Student: The site has a phenylalanine on a loop, right beside a proline. The protein is large ribosomal subunit protein mL53 from Dothideomycetes, and its partner is a 65-residue minibinder.

Target: MRSIAPTSCRRLACLPSSSSSQHPLLPAIMITRFLTDVRVTFNPFSLRSKPARLFLSLIPPNARSDGMKIESKMLPRTSKEPASLALKFKDGKEMNLNLDKMRIPEVMEEVDRHSRQLARKEELNGN

Starting binder: SDEVIKIPNKVLKELLKGGLKDEKTFKEAKKEIEKIFKEKLSDDDAKWVMKNFITVYRAEFGLPN

In silico complex, binder last:
Amino acid sequence: MRSIAPTSCRRLACLPSSSSSQHPLLPAIMITRFLTDVRVTFNPFSLRSKPARLFLSLIPPNARSDGMKIESKMLPRTSKEPASLALKFKDGKEMNLNLDKMRIPEVMEEVDRHSRQLARKEELNGN
Amino acid sequence: SDEVIKIPNKVLKELLKGGLKDEKTFKEAKKEIEKIFKEKLSDDDAKWVMKNFITVYRAEFGLPN
């Protein structure tokens, strides 16, 4: 019986490499810790509700305990209003995305882009 | 713009417990949804809508998937 300490768990992921340029499907984890408000508006009868549902499924359950407010607004079946996602970040930035024109990986990238900027600022400030 | 439709949390909680597999829970939830939206639904449409409501309920209350 021989087991080696798993201190190199991060190597098993094999995803941090910059040469890995093909990510047609983004990972299941989105950076959510900088979001304070999430409002999703969509038609629950439409197949176009899938991006909204996927976005909500990507939010970890502990995000609420971190102070995130999540609100959903469901439109009637006959509504022509496009699905939308309204986000507010801890720095006060507000982001409105049209989910009818975006796929879930594109939504995740927009959220992650700003979240990474905030993470960088937080790290530089030290505290 | 604030015209939204809400399903009672009691109905969603029962759906979460029994899931879409429990025929009695499904039919009761389907009736409530048809009443709220004022239209009749096929079983397939009702299942699709219920998945959306369950996902929203989990997200809003911080419940695991």
């Amino acid at each position: 019986m021989r087991s080696i300490a798993p201190t190199s768990c991060r190597r098993l992921a094999c995803l941090p490499s910059s040469s890995s340029s093909q990510h047609p499907l983004l990972p299941a984890i989105m950076i959510t810790r900088f979001l304070t408000d999430v409002r999703v508006t969509f038609n629950p009868f439409s197949l176009r509700s899938k991006p909204a549902r996927l976005f909500l499924s990507l939010i970890p359950p502990n995000a609420r305990s971190d102070g995130m407010k999540i609100e959903s607004k469901m439109l009637p079946r006959t509504s022509k209003e496009p699905a939308s996602l309204a986000l507010k970040f801890k720095d006060g930035k507000e982001m409105n995305l049209n989910l009818d024109k975006m796929r879930i990986p594109e939504v995740m990238e927009e959220v992650d882009r700003h979240s990474r900027q905030l993470a960088r600022k937080e790290e530089l400030n030290g505290n | 713009s604030d015209e939204v439709i809400k399903i009672p949390n009691k109905v969603l909680k029962e759906l979460l417990k029994g899931g879409l597999k429990d025929e009695k829970t499904f039919k009761e939830a389907k009736k409530e949804i048809e009443k709220i939206f004022k239209e009749k639904l096929s079983d397939d449409d009702a299942k699709w809508v219920m998945k959306n409501f369950i996902t929203v309920y989990r997200a809003e209350f911080g419940l695991p998937n």

Tutor: Every structure and outcome here is computed rather than measured. Each mutant is built on, and compared with, the best design so far, the template.

Student: Is the binder swap V4L deleterious to binding?

Tutor: No, it is predicted to be advantageous and joins the template. In the binder's opening loop, Val4 rests against target Lys73. The longer leucine also reaches target Leu75, and binder Ile7 now meets target Met74, suggesting better hydrophobic cover along that strand.

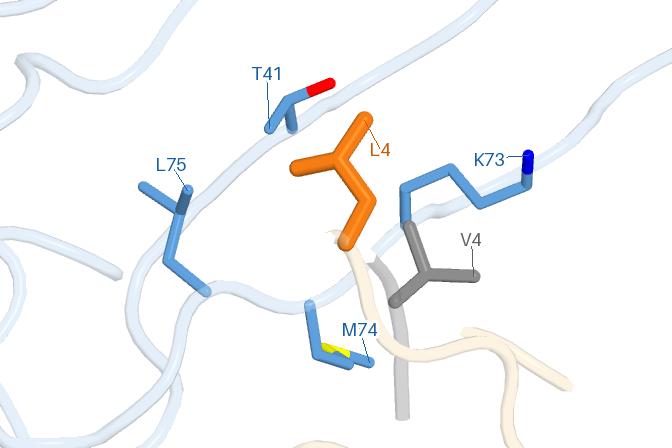
V4L, with the old side chain gray, the new one orange, and target Lys73, Met74 and Leu75 blue. The close-ups each come from a single predicted structure, whose polar contacts are dashed; the text goes by what most predictions agree on, which may be fewer bonds.

Student: How does W48Q compare with the template in affinity?

Tutor: It falls short in the prediction. Trp48, in the binder's third helix, lies against target Phe45 and Leu47 and hydrogen-bonds to the Pro44 backbone. Glutamine probably offers that loop too little nonpolar surface, though the mutant cannot be placed reliably.

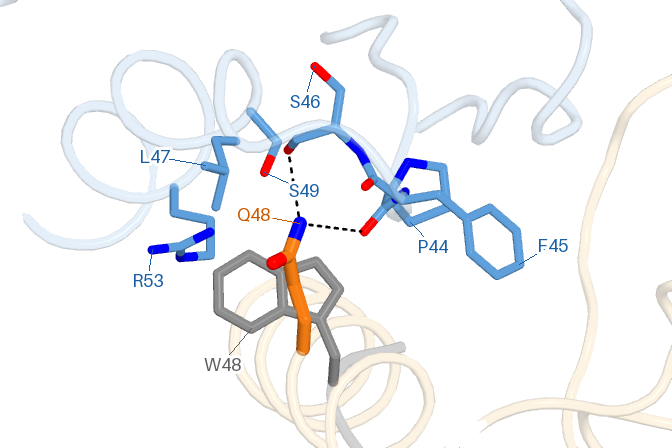
W48Q beside target Pro44, Phe45 and Leu47.

Student: What's the binding outcome of K38G/W48Y?

Tutor: A predicted reduction. Binder loop position 38 has no lasting contact either way. Tyr48 covers target Pro44 through Leu47, but binder Ile5 loses its backbone bond to target Met74, and the Leu75 contact goes too. Neither swap can be blamed individually.

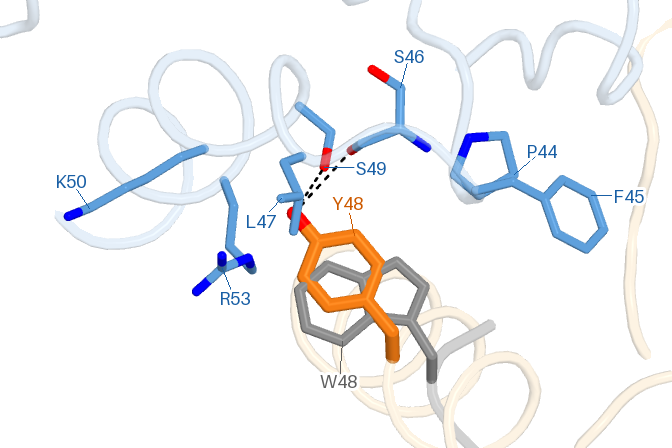
W48Y with target Pro44 through Leu47.

Student: Does E39R harm binding?

Tutor: Yes, severely, as modelled. Binder loop residue Glu39 forms a salt bridge with target Arg77. Arginine would put like charges together, a plausible cause, although no dependable pose emerges.

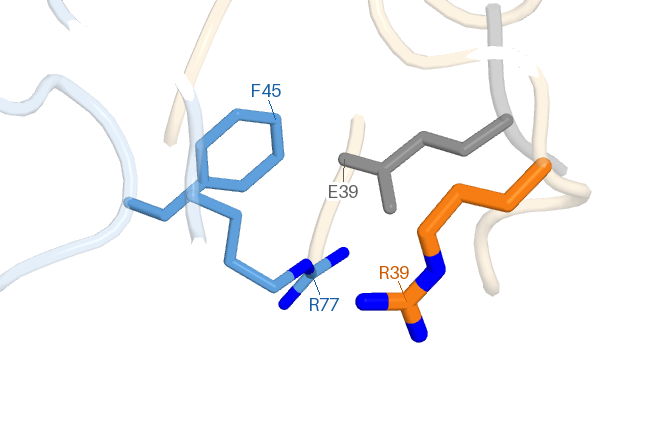
E39R laid onto the earlier design's pose, near target Phe45 and Arg77.

Student: How does W48T/A59I/G62F measure up?

Tutor: Its predicted binding falls far short. It removes the binder's ring from target Phe45 and Leu47 while adding bulk at Ala59, against target Leu56, and Gly62, near target Arg64. Lost packing or crowding could be responsible, but the pose is too uncertain to tell.

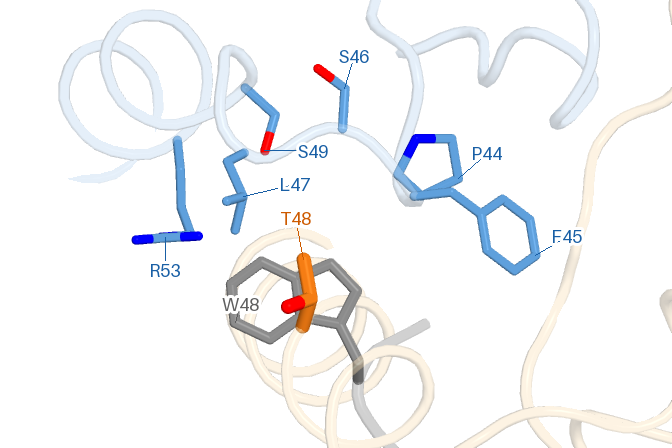
W48T near target Phe45 and Leu47.

Student: What comes of L4Y/K6R/I7M?

Tutor: Weaker predicted binding. Tyr4 keeps target Lys73 but loses Leu75. Binder Lys6 bonds to the target's Ser72 backbone and Ile7 touches Met74, whereas neither replacement holds a steady contact. The opening loop seems to loosen its grip.

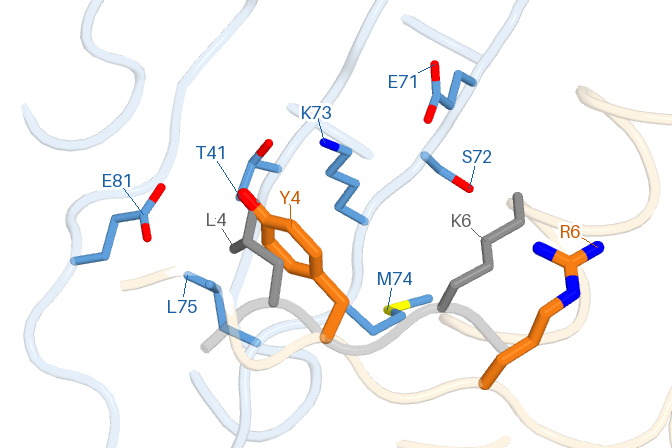
L4Y/K6R along target Ser72 through Leu75.

Student: Is K51E deleterious?

Tutor: Yes, according to the prediction. Lys51, in the binder's third helix, has no stable partner, while glutamate gains a salt bridge to target Arg53. Binder Ile7 slips off target Met74, but the contacts don't clearly explain the decline.

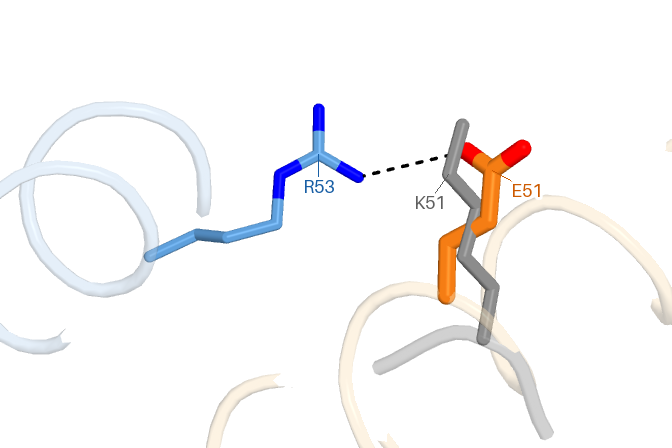
K51E with target Arg53.

Student: How does F37E/N65Q compare with the template?

Tutor: It is predicted to outperform it by far, and both swaps carry forward. Phe37, in the binder's second helix, touches target Pro44, Phe45 and Pro76; glutamate keeps Phe45 and hydrogen-bonds to the Arg77 backbone. At the binder's tail, Gln65 reaches target Ser57, where Asn65 has no steady partner. Binder Thr55 also gains Ser57, so both ends of the site may be better secured.

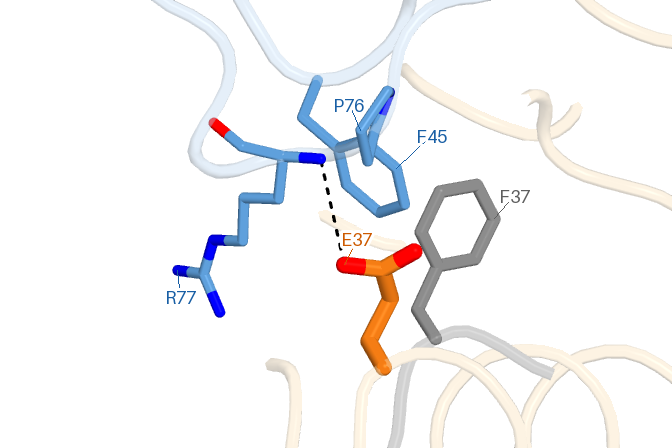
F37E near target Phe45, Pro76 and Arg77, with the old binder laid onto the new pose.

Student: What's the outcome of G18E/K27R/W48Y?

Tutor: A large predicted reduction. Positions 18 and 27, in the binder's first and second helices, engage the target neither before nor after. Tyr48 gives up target Lys50 but gains Phe45. These contacts leave so large a drop unexplained.

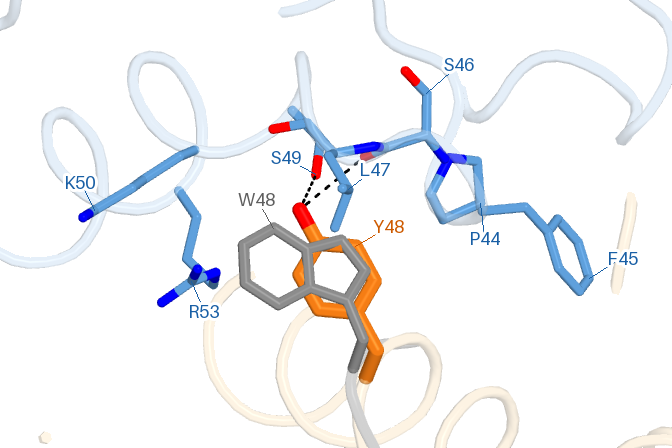
W48Y among target Phe45, Leu47 and Lys50.

Student: Does D45Q/W48Y/V56A hurt binding?

Tutor: Yes, in the model, and the binder sits differently. All three swaps lie in its third helix. Gln45 and Tyr48 land by target Ser57, while position 56 leaves target Phe42, Ser72 and Met74 for Pro44 and Phe45. The rearrangement obscures each swap's role.

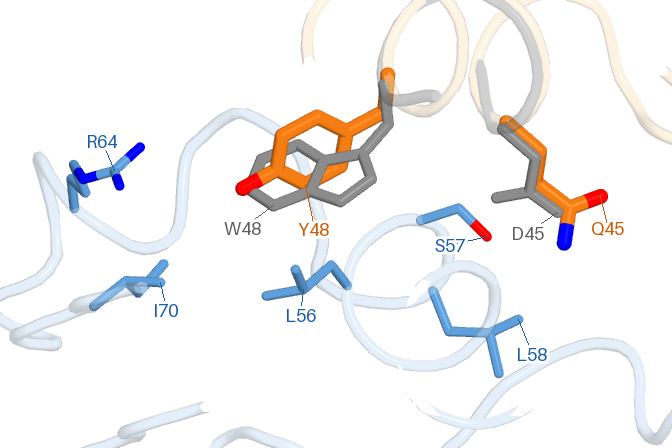
D45Q/W48Y near target Leu56 and Ser57, with the old binder laid onto the new pose.

Student: Where does E3V/F53V stand against the template?

Tutor: It matches it closely in predicted affinity, so the template stays. Binder position 3 only grazes the target either way. Shrinking Phe53 in the third helix gives up target Pro44 and most contact with Met74, but binder Tyr57 meets Met74, perhaps compensating.

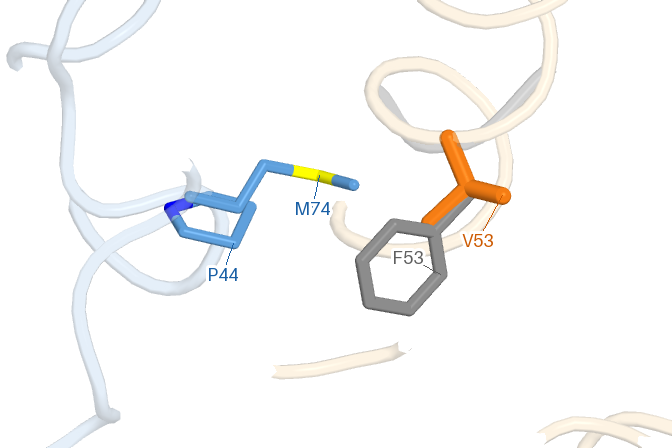
F53V beside target Pro44 and Met74.

Student: What does W48Y do by itself?

Tutor: It reduces predicted binding. Both rings touch target Leu47 and hydrogen-bond to Ser49 and the Ser46 backbone. Tyrosine trades packing against Lys50 for Phe45 and Ser46, which offers no obvious reason for the loss.

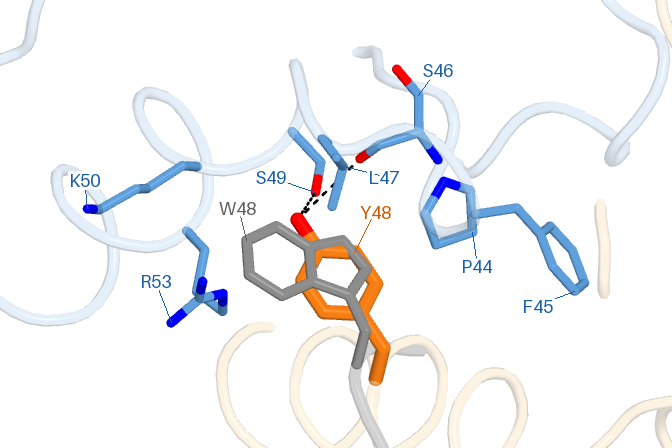
W48Y with target Phe45, Ser46, Ser49 and Lys50.

Student: Is E37Y/W48Y deleterious?

Tutor: Yes, it is computed to be. Tyr37 stays on target Phe45 but lacks glutamate's bond to the Arg77 backbone. Tyr48 adds a bond to target Arg53, yet binder Ile5 and Thr55 lose Phe45 and Ser57, respectively. The losses may outweigh the gains.

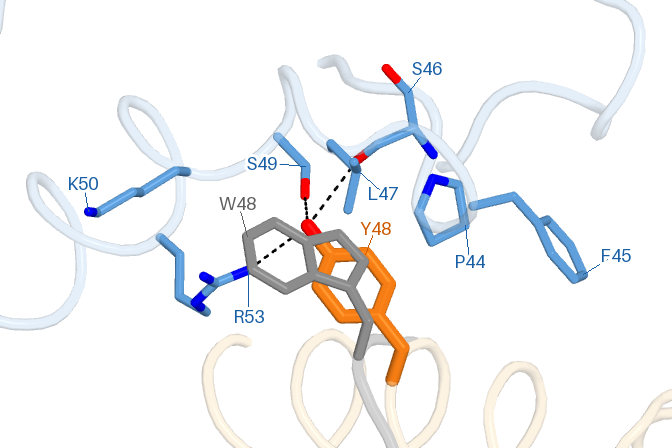
W48Y near target Phe45, Ser49 and Arg53.

Student: How does I33A/W48Y compare?

Tutor: It falls far short in modelled affinity. Ile33, in the binder's second helix, leans on target Phe45; alanine loses that contact, and Tyr48 misses Phe45 too. Since W48Y alone costs less, Ile33 probably matters, either by covering that ring or by supporting the binder's fold.

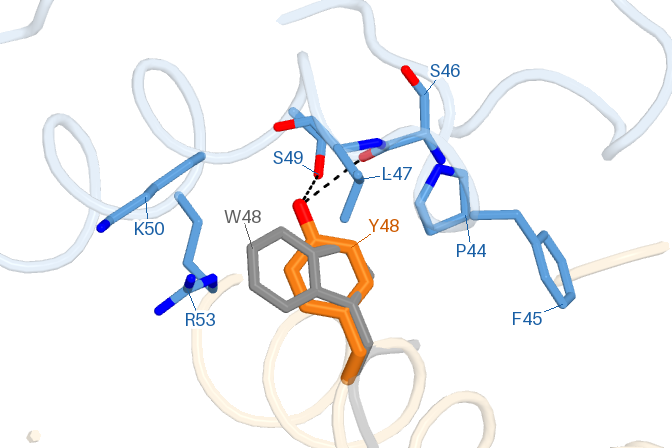
W48Y beside target Phe45, Ser46 and Leu47.

Student: What's the binding outcome of Q65N?

Tutor: A predicted reduction. Restoring the binder's terminal asparagine keeps target Ser57 and even adds a bond to its backbone, so the contacts don't account for it. The reversal does suggest that Gln65 contributes to the F37E/N65Q gain.

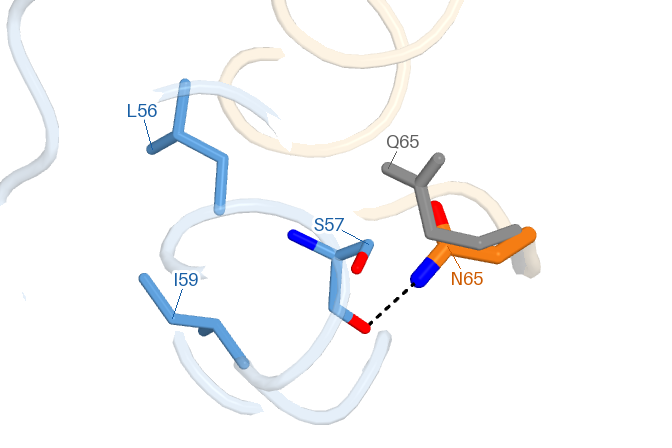
Q65N with target Leu56, Ser57 and Ile59.

Student: Does L4Y/E37Y/E39R impair binding?

Tutor: Yes, it is expected to. Tyr4 keeps target Lys73 and exchanges Met74 for Leu75. Target Arg77 loses both its backbone bond to binder Glu37 and its salt bridge to Glu39, and now faces another arginine. Repulsion is a likely contributor, consistent with E39R alone.

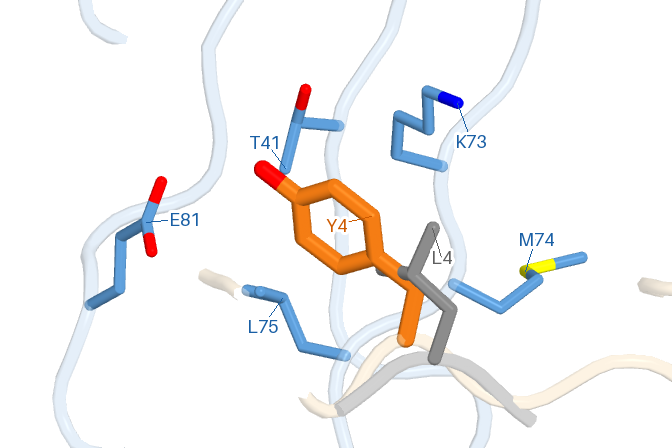
L4Y beside target Lys73, Met74 and Leu75.

Student: How does E37Y/W48Y/V56A compare with the template?

Tutor: It outperforms it in the prediction and replaces it. Tyr37 covers target Phe45 and Pro76, and Tyr48 lies against Phe45 and Leu47. Binder Val56 presses on target Phe42, Ser72 and Met74, whereas alanine only brushes the surface. Meanwhile binder Ile5 gains packing against Met74, and Lys6 bonds to the Ser72 backbone.

Only V56A separates this mutant from E37Y/W48Y, so it makes the difference in this background. Perhaps the smaller side chain lets the binder settle against the target strand. That would depend on its neighbours, since D45Q/W48Y/V56A fares worse.

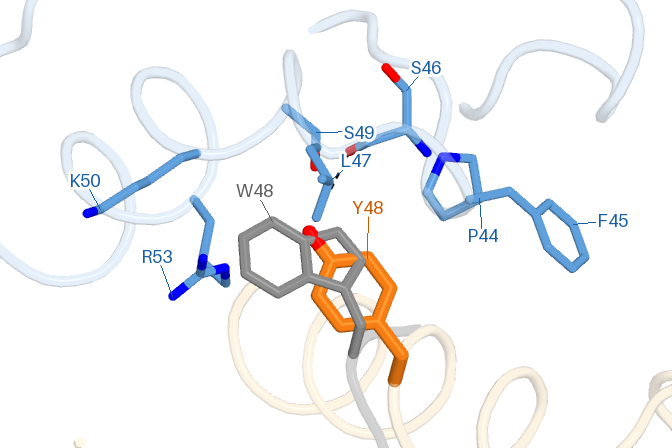
W48Y among target Phe45, Ser46 and Leu47.

Student: Which design is best overall?

Tutor: That one, V4L/F37Y/W48Y/V56A/N65Q relative to the start. It is predicted to bind far better than the starting binder, with a confidently modelled interface.

Final binder: SDELIKIPNKVLKELLKGGLKDEKTFKEAKKEIEKIYKEKLSDDDAKYVMKNFITAYRAEFGLPQ

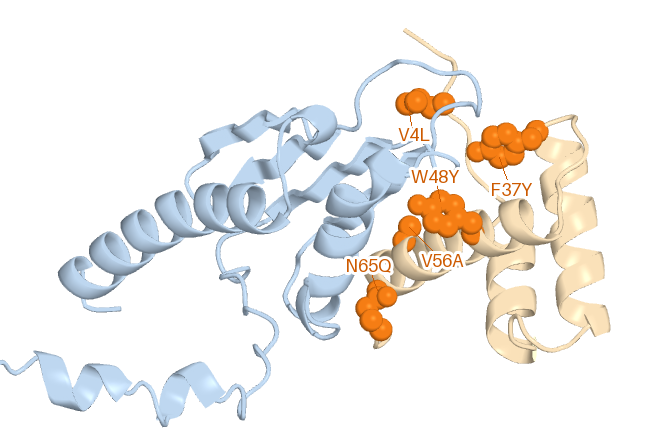
The final complex, with the target pale blue, the binder pale orange and side chains that differ from the start as orange spheres.

Student: What does this target want from a binder?

Tutor: The predictions favor nonpolar and aromatic cover around target Phe45, supplied here by binder Tyr37, Leu41, Tyr48 and Val49. They favor acidic partners for target Arg77, namely binder Glu39 and Asp45. Along target Ser72 through Leu75, they favor leucine at binder position 4, with Ile5 and Lys6 bonding to the backbone. The binder's Asn52 and Glu60 add hydrogen bonds, though neither is tested by a swap, and glutamine is preferred over asparagine at position 65, beside target Ser57.

They disfavor arginine at binder position 39, glutamate at 51, nonaromatic polar residues at 48 and, probably, trimming Ile33. Positions 37, 48 and 56 are best judged together: the two tyrosines lower predicted binding with valine at 56 and raise it with alanine there.